Substitutions in an antibody Fv modelled against a (2Fe-2S)-binding protein

The target was a (2Fe-2S)-binding protein from the DPANN group.

Target sequence: MPKIISAKTKESIEVKEGEKIRDACEKLGVPFCCTNGLCGTCMIDIIEGEKNLSELTESEIDMERDKKHRLGCQCKIKNGDVKISF

Starting Fv, numbered sequentially along each chain: VH: QVQLQESGPGLVKPSETLSLTCTVSGYSINPRFSYGWIRQPPGKGLEWIGSIYYRGDTVYNPSLKTRVTISVDTSKNQFSLKLSSVTAADTAVYYCARFPSAAIRRGSSDPDLEEIWGQGTMVTVSS VL: QSALTQPPSASGSPGQSVTISCTGTSSDVGYYNYVSWYQQHPGKAPKLMIYEVSKRSSGVPDRFSGSKSGNTASLTVSGLQAEDEADYYCSSLARDARHVFGGGTKLTVL

Folding the sequences together gives this model.
Amino acid sequence: MPKIISAKTKESIEVKEGEKIRDACEKLGVPFCCTNGLCGTCMIDIIEGEKNLSELTESEIDMERDKKHRLGCQCKIKNGDVKISF
Amino acid sequence: QVQLQESGPGLVKPSETLSLTCTVSGYSINPRFSYGWIRQPPGKGLEWIGSIYYRGDTVYNPSLKTRVTISVDTSKNQFSLKLSSVTAADTAVYYCARFPSAAIRRGSSDPDLEEIWGQGTMVTVSS
Amino acid sequence: QSALTQPPSASGSPGQSVTISCTGTSSDVGYYNYVSWYQQHPGKAPKLMIYEVSKRSSGVPDRFSGSKSGNTASLTVSGLQAEDEADYYCSSLARDARHVFGGGTKLTVL
């Protein structure tokens, strides 16, 4: 099962393939100040596994995100692990 | 040149709703900024009330959250503040401002990424 | 919401340097590089002097400088002039997107 891994703490949370990573990010300590993720506080750096995340959303494009600088509320995980920093 | 200008009634009765509008000119409201309200009671310090993002998400000061609504109208290039159930403690100068979003990627040298405030408007709560 | 801690007052003689501190936490001052400093003369609106920790706003002379170490930001005013006598506020963007202001420092030029 794919995992979201914190680079700082080494903790990991399993996320079912195709599901949103928000809850895993929140358990790892990523802040979420709004329900739609459009405030930008859930920003995460992708240290490894950027190809294992869904495509950039319109909200992420508006916030000038790229494949290595995502919003934790916008991503779904594919079939591989992702290591994040925040 | 980017300007923000507050407008609204300068006198509000206790228990009523304070309502202000900030008109943005010289630049369109856009995702690179959040848009906020700050107040300063006479002789006191600055207090952030809340902010709104381009797509409508809001963040509010927890001490005011139950009484505050901030909204944005991109077609009018305006954002607004409503503060309900006012008392004398809400008497202050009210400022609107734009704040560059923390999520904007580093490396931008655009000089229009600066924080900009309006001139402020005094609102007095009195019977 | 806790205010950022500033000394209530500071003073210096003309030509000297004064540093005003702004202490927060790892969840605000220590989280983003997003600290601003404002100068306010009596009866006037606040004027943005410093943004993003150390960048001077347009038209601000280079004798105003900002820095940050850990959870404390600093504004240094060198070459003090009489017109620098004002109230100074810091602000920071917190991790949860709140803007947090300091309580203000009254700078007196002796």

All structures and effects were computed rather than measured, by comparing the interfaces of predicted complexes.

1. Light-chain Tyr31Arg replaced a CDR-L1 tyrosine that only grazed target Pro31 and Phe86. The design ranked far higher than the starting Fv and became the parent. The arginine found no stable partner, but the Fv shifted, bringing heavy-chain Arg55 against target Glu58 and heavy-chain Ser101 against target Met63. The gain may have come from this repositioning.

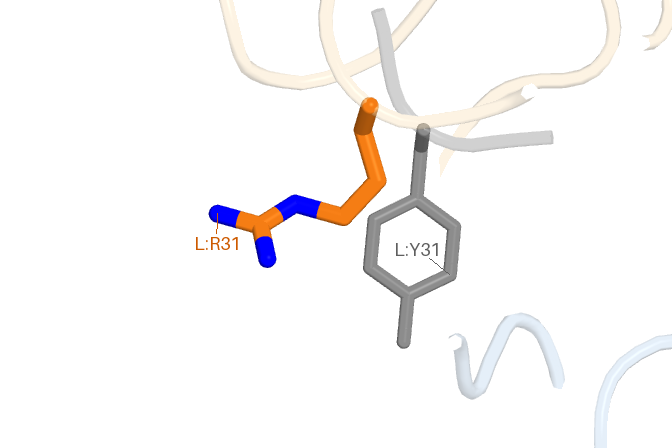
Light-chain Tyr31Arg, with the old side chain gray and the new one orange; target residues, blue elsewhere, are too distant to appear. Throughout, dashed lines are the polar contacts of just the one model drawn; the text goes by what most predictions agree on, which may be fewer bonds.

2. Heavy-chain Pro31Lys/Ala103Val changed a CDR-H1 proline lying against target Asp62 and a CDR-H3 alanine that touched target Gly40 and Met63 and hydrogen-bonded through its backbone to Arg65. Binding was predicted to be greatly impaired. Lysine reached target Asp62 and Glu64, and valine touched Gly40, Met43, Met63 and Arg65, but heavy-chain Arg55 lost its salt bridge to target Glu58. The branched valine may have crowded its site, although neither substitution was tested alone.

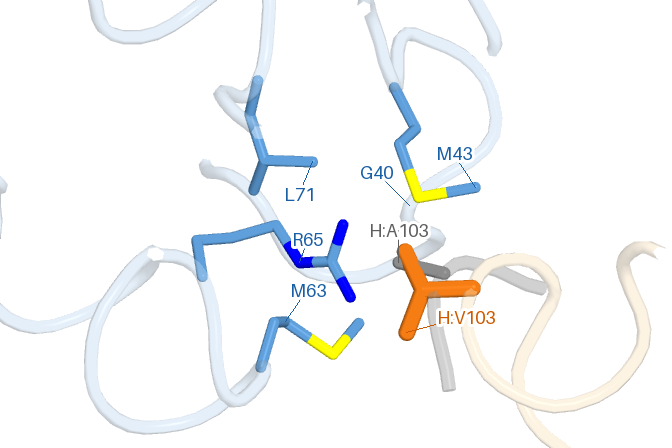
Heavy-chain Ala103Val with target Gly40, Met43, Met63 and Arg65.

3. Light-chain Arg31Trp put a large aromatic ring where arginine had no persistent contact. The design ranked lower than the parent. Tryptophan packed against target Pro31 and Phe86, but the Fv moved and heavy-chain Arg55 parted from target Glu58. The added packing apparently did not repay what the movement cost.

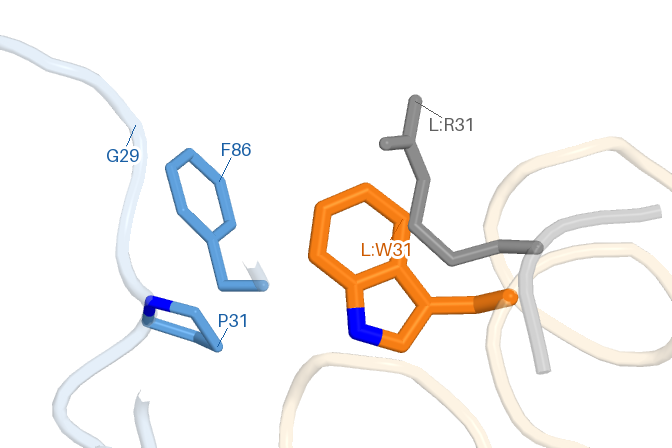
Light-chain Arg31Trp with target Gly29, Pro31 and Phe86.

4. Heavy-chain Arg32Tyr/Ser101His replaced a CDR-H1 arginine salt-bridged to target Glu64 and a CDR-H3 serine touching target Met63. The pair was expected to hurt. Tyrosine hydrogen-bonded to Glu64, and histidine stayed against Met63. Trading a charge pair for a neutral hydrogen bond was a plausible cause, though the bulkier histidine could also have contributed.

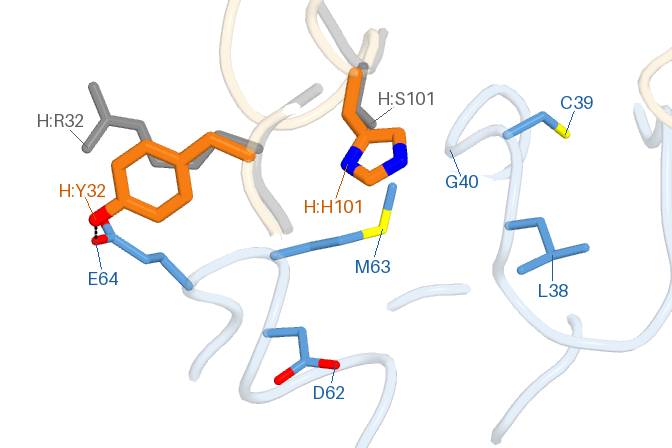
Heavy-chain Arg32Tyr/Ser101His with target Leu38, Cys39, Met63 and Glu64.

5. Heavy-chain Arg32Thr was combined with light-chain Tyr32Arg. The original arginine paired with target Glu64, while the tyrosine lay against target Pro31, Phe32 and Cys33 and hydrogen-bonded to the Phe32 backbone. By the model, this design was far less likely to bind. It could not be placed reliably on the target, perhaps because both chains gave up an anchor at once.

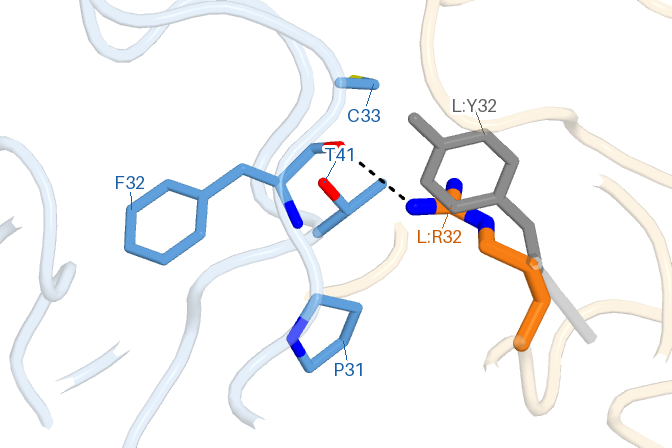
Light-chain Tyr32Arg with target Pro31, Phe32, Cys33 and Thr41.

6. Heavy-chain Arg55Thr/light-chain Tyr34Trp altered a CDR-H2 arginine that formed salt bridges with target Glu58 and Asp62, and a CDR-L1 tyrosine resting on target Thr41. The result ranked lower. Threonine hydrogen-bonded to target Asn36 and touched Leu38, while tryptophan made no lasting contact. Loss of either the charge pairs or the tyrosine packing could have been responsible.

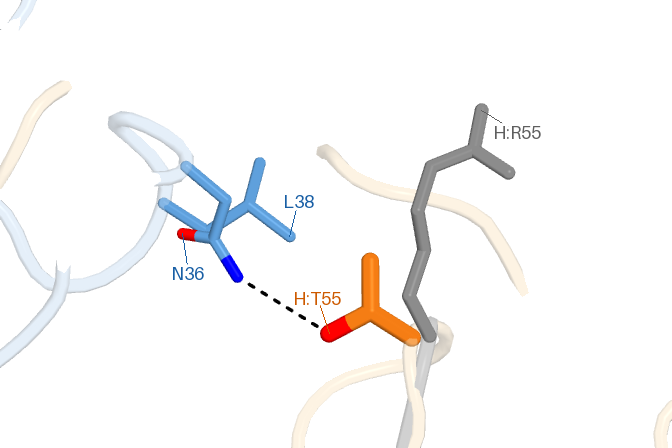
Heavy-chain Arg55Thr with target Asn36 and Leu38.

7. Heavy-chain Arg55Ile changed only the partner of target Glu58 and Asp62. It was predicted to impair binding severely. No dependable arrangement of the complex emerged, suggesting that this parent relied on the long, positively charged side chain reaching the acidic helix of the target.

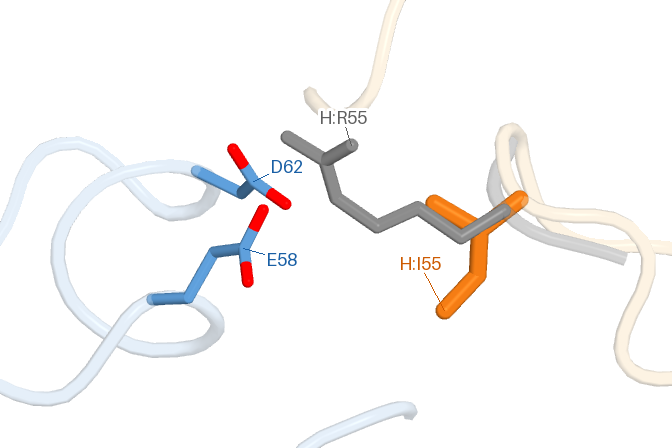
Heavy-chain Arg55Ile with target Glu58 and Asp62.

8. Heavy-chain Tyr53Phe/Ile104Gly removed the hydroxyl from a CDR-H2 ring touching target Leu38 and the side chain from a CDR-H3 residue touching target Met63 and Glu64. The model rated the design less likely to bind. Phenylalanine kept the Leu38 contact, whereas glycine held none. Lost packing or a more flexible CDR-H3 seemed the likelier explanation, but the two substitutions were not separated.

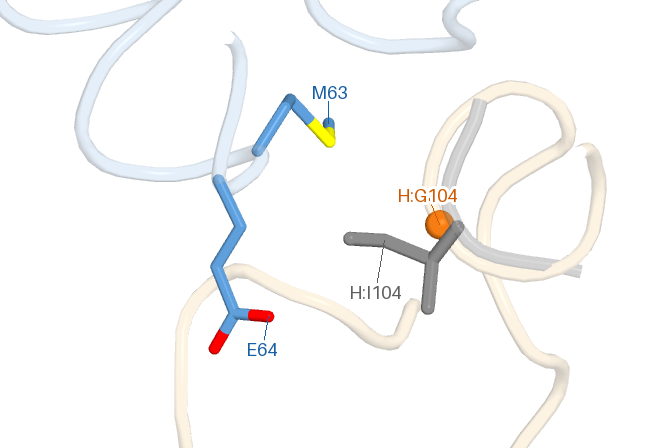
Heavy-chain Ile104Gly with target Met63 and Glu64.

9. Heavy-chain Arg32Lys/light-chain Tyr34Arg exchanged the residues contacting target Glu64 and Thr41, respectively. This combination was expected to hurt binding. Lysine preserved the Glu64 salt bridge, while the new light-chain arginine merely brushed target Met43. The cost may have lain in the missing tyrosine packing or in the different reach and geometry of lysine.

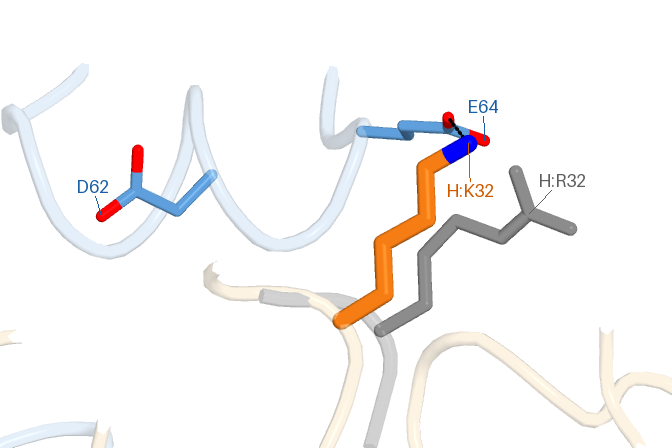
Heavy-chain Arg32Lys with target Asp62 and Glu64.

10. Heavy-chain Ser101Asn/Ala102Ile enlarged adjacent CDR-H3 residues: the serine against target Met63 and an alanine in marginal contact with target Cys39, Gly40, Thr41 and Met43. The pair was predicted to improve binding and was carried forward. Asparagine remained on Met63, isoleucine packed against Cys39, Gly40 and Thr41, and light-chain Arg31 gained a salt bridge to target Glu26. Closer filling along the cysteine-rich loop probably helped, although the credit belonged to the pair.

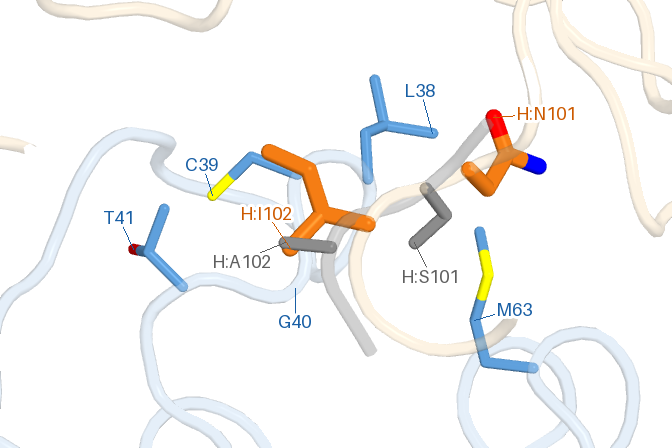
Heavy-chain Ser101Asn/Ala102Ile with target Leu38, Cys39, Gly40, Thr41 and Met63.

11. Heavy-chain Arg55Leu was made in the new parent, where the arginine still paired with target Glu58 and Asp62. The design ranked far lower. Leucine settled on target Asn36 and Leu38, the Fv shifted, and CDR-H3 lost contacts with target Cys39 and Met43. The salt bridges may have helped hold this parent in its orientation.

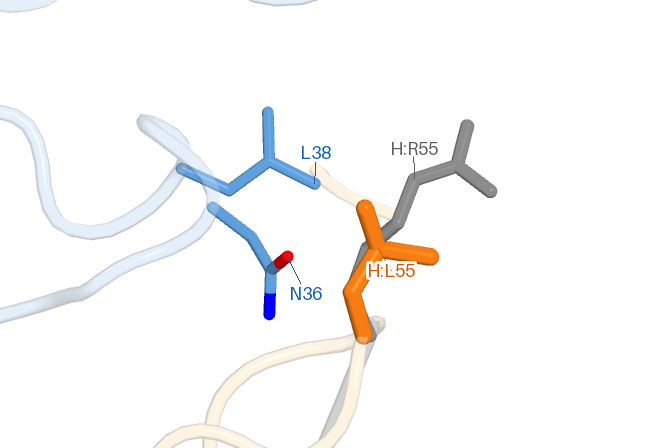
Heavy-chain Arg55Leu with target Asn36 and Leu38.

12. Light-chain Arg31Trp/Tyr32Phe replaced the arginine paired with target Glu26 and the tyrosine that touched target Phe32, Cys33 and Thr41 and hydrogen-bonded to the Phe32 backbone. By the model, the design was more likely to bind, and it became the parent. The Fv repositioned, with tryptophan on target Pro31 and Phe86 and phenylalanine on target Thr41 and Met43. Because tryptophan alone had ranked lower in design 3, its value apparently depended on context, perhaps the neighboring phenylalanine or the altered CDR-H3.

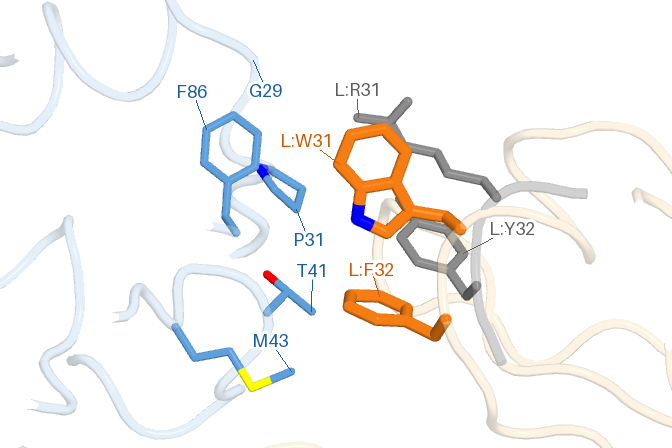
Light-chain Arg31Trp/Tyr32Phe with target Pro31, Thr41, Met43 and Phe86.

13. Heavy-chain Tyr54Ile/Ala103Ser changed a CDR-H2 tyrosine on target Leu38 and the alanine that sat on target Gly40 with its backbone hydrogen-bonded to Arg65. Predicted binding was impaired. Serine kept that bond and packed against Arg65, but isoleucine made no sustained contact. Losing the ring against Leu38, or placing a hydroxyl in a snug site, could have accounted for the decline.

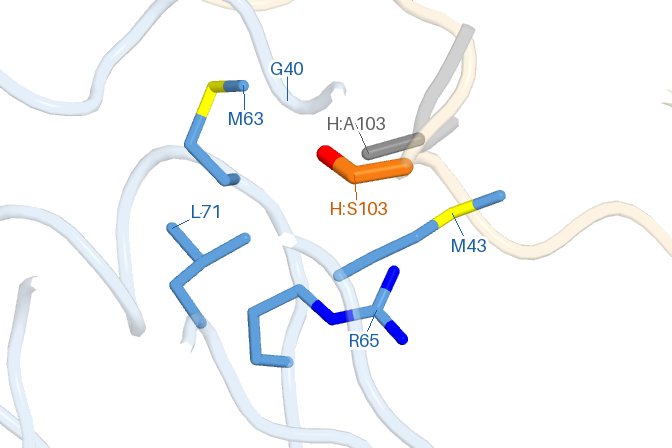
Heavy-chain Ala103Ser with target Gly40, Met43, Met63 and Arg65.

14. Heavy-chain Tyr54Phe/Ala103Tyr altered the same residues, the first touching target Leu38 and the second Gly40 and Arg65. The pair was expected to hurt badly, and the placement of the Fv became uncertain. Since phenylalanine retained the ring at position 54, crowding by the much larger residue at 103 was the more plausible cause, though it was not isolated.

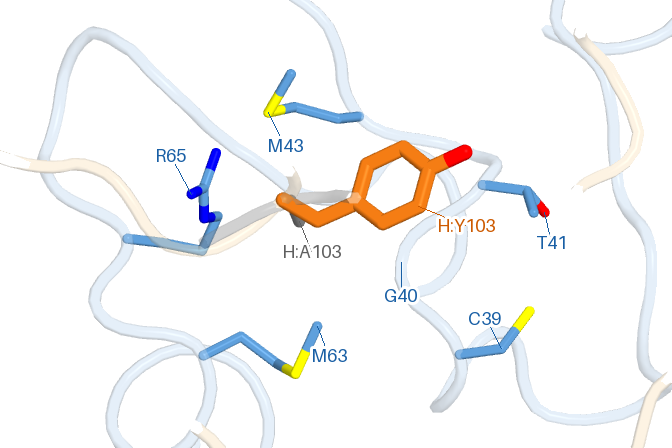
Heavy-chain Ala103Tyr with target Gly40, Met43, Met63 and Arg65.

15. Heavy-chain Arg55Ser shortened a side chain that now touched target Leu38 as well as pairing with Glu58 and Asp62. The design ranked about level with the parent, which was retained. Serine lay against target Asn36 and Leu38 without either salt bridge. The repositioned Fv may have depended less on those charge pairs.

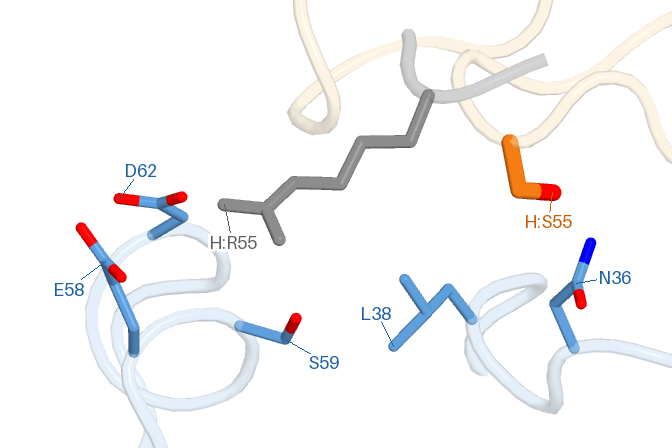
Heavy-chain Arg55Ser with target Asn36, Leu38, Glu58 and Asp62.

16. Heavy-chain Ala103Trp/light-chain Trp31Tyr enlarged the alanine beside target Gly40 and Arg65, and restored tyrosine where tryptophan lay on target Pro31 and Phe86. Binding became far less likely, by the model, and no trustworthy complex was obtained. Excess bulk at heavy-chain position 103 would fit designs 2 and 14, although the smaller light-chain ring may have added to the loss.

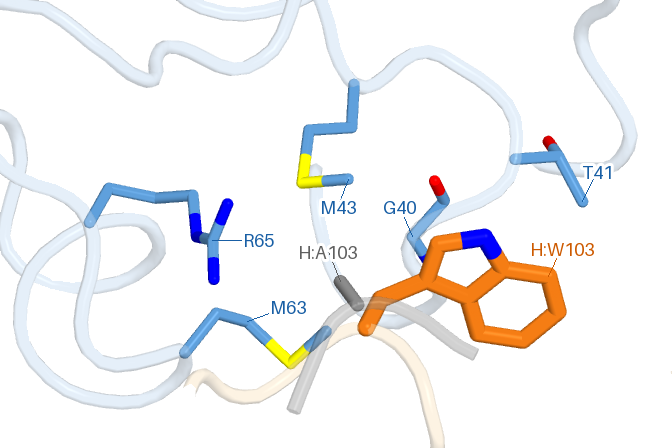
Heavy-chain Ala103Trp with target Gly40, Thr41, Met43, Met63 and Arg65.

17. Light-chain Ala97Tyr replaced a small CDR-L3 residue resting against target Cys33. A large impairment of binding was predicted. The model could not settle on a binding arrangement, suggesting that the space beside Cys33 accommodated a methyl group but not an aromatic ring.

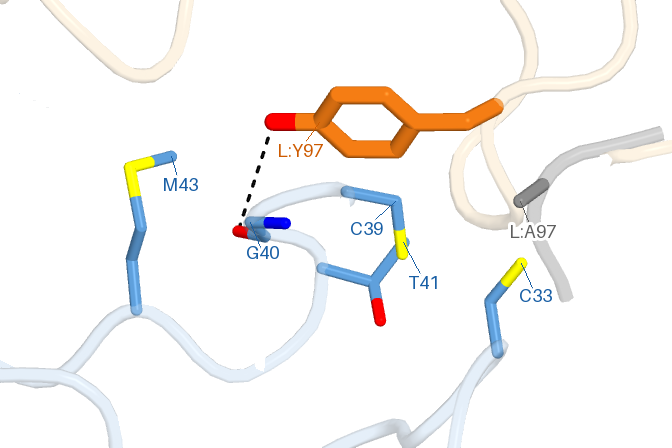
Light-chain Ala97Tyr with target Cys33, Cys39, Gly40 and Thr41.

18. Heavy-chain Arg55Leu was made in the current parent, whose arginine contacted target Leu38, Glu58 and Asp62. Predicted binding was essentially unchanged, and the parent was kept. Leucine packed against target Asn36 and Leu38 and hydrogen-bonded through its backbone to Asn36. The contrast with design 11 suggested that the light-chain substitutions had relaxed the need for arginine, though the contacts did not show exactly how.

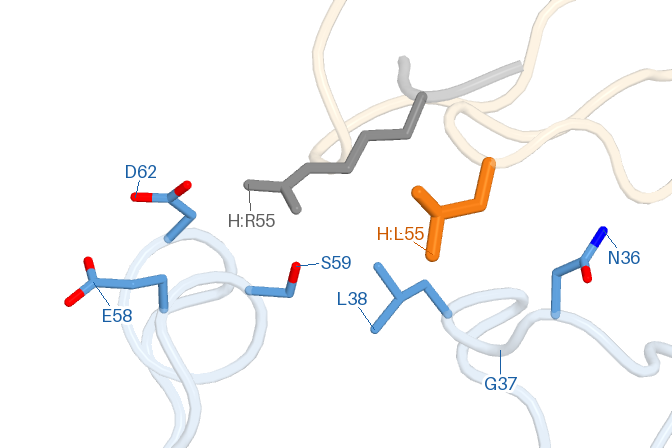
Heavy-chain Arg55Leu with target Asn36, Leu38, Glu58 and Asp62.

Design 12 was the best overall and ranked far higher than the starting Fv. It carried heavy-chain Ser101Asn/Ala102Ile and light-chain Tyr31Trp/Tyr32Phe, and its interface was predicted with confidence.

Final sequence: VH: QVQLQESGPGLVKPSETLSLTCTVSGYSINPRFSYGWIRQPPGKGLEWIGSIYYRGDTVYNPSLKTRVTISVDTSKNQFSLKLSSVTAADTAVYYCARFPNIAIRRGSSDPDLEEIWGQGTMVTVSS VL: QSALTQPPSASGSPGQSVTISCTGTSSDVGWFNYVSWYQQHPGKAPKLMIYEVSKRSSGVPDRFSGSKSGNTASLTVSGLQAEDEADYYCSSLARDARHVFGGGTKLTVL

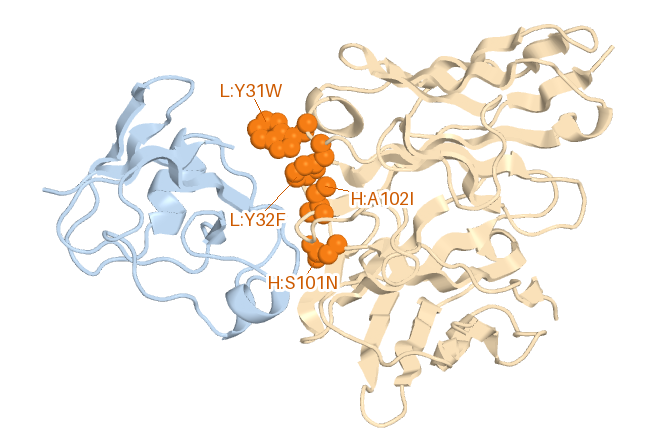
The final complex, with the target pale blue, the Fv pale orange and side chains that differ from the start as orange spheres.

The predictions favored a binder that fitted closely along the cysteine-rich loop of the target. In the final complex, heavy-chain Asn101 hydrogen-bonded to the backbone of target Leu38 and Cys39, heavy-chain Ile102 and Ala103 covered target Gly40, and heavy-chain Ile104 lay on target Met63 and Glu64. The rings of heavy-chain Tyr53 and Tyr54 met target Leu38, while heavy-chain Asp57 hydrogen-bonded to target Asn36. Light-chain Trp31 and Phe32, favored as a pair, supplied aromatic packing against target Pro31, Phe86, Thr41 and Met43.

Opposite the acidic residues, the predictions favored positive charge, with heavy-chain Arg32 facing target Glu64 and heavy-chain Arg55 facing target Glu58 and Asp62. Replacing Arg55 was tolerated only after the light-chain pair was in place. The predictions disfavored a large ring at light-chain position 97. Every design that enlarged heavy-chain Ala103 or replaced heavy-chain Arg32, heavy-chain Ile104 or light-chain Tyr34 also ranked lower, although each carried a second substitution.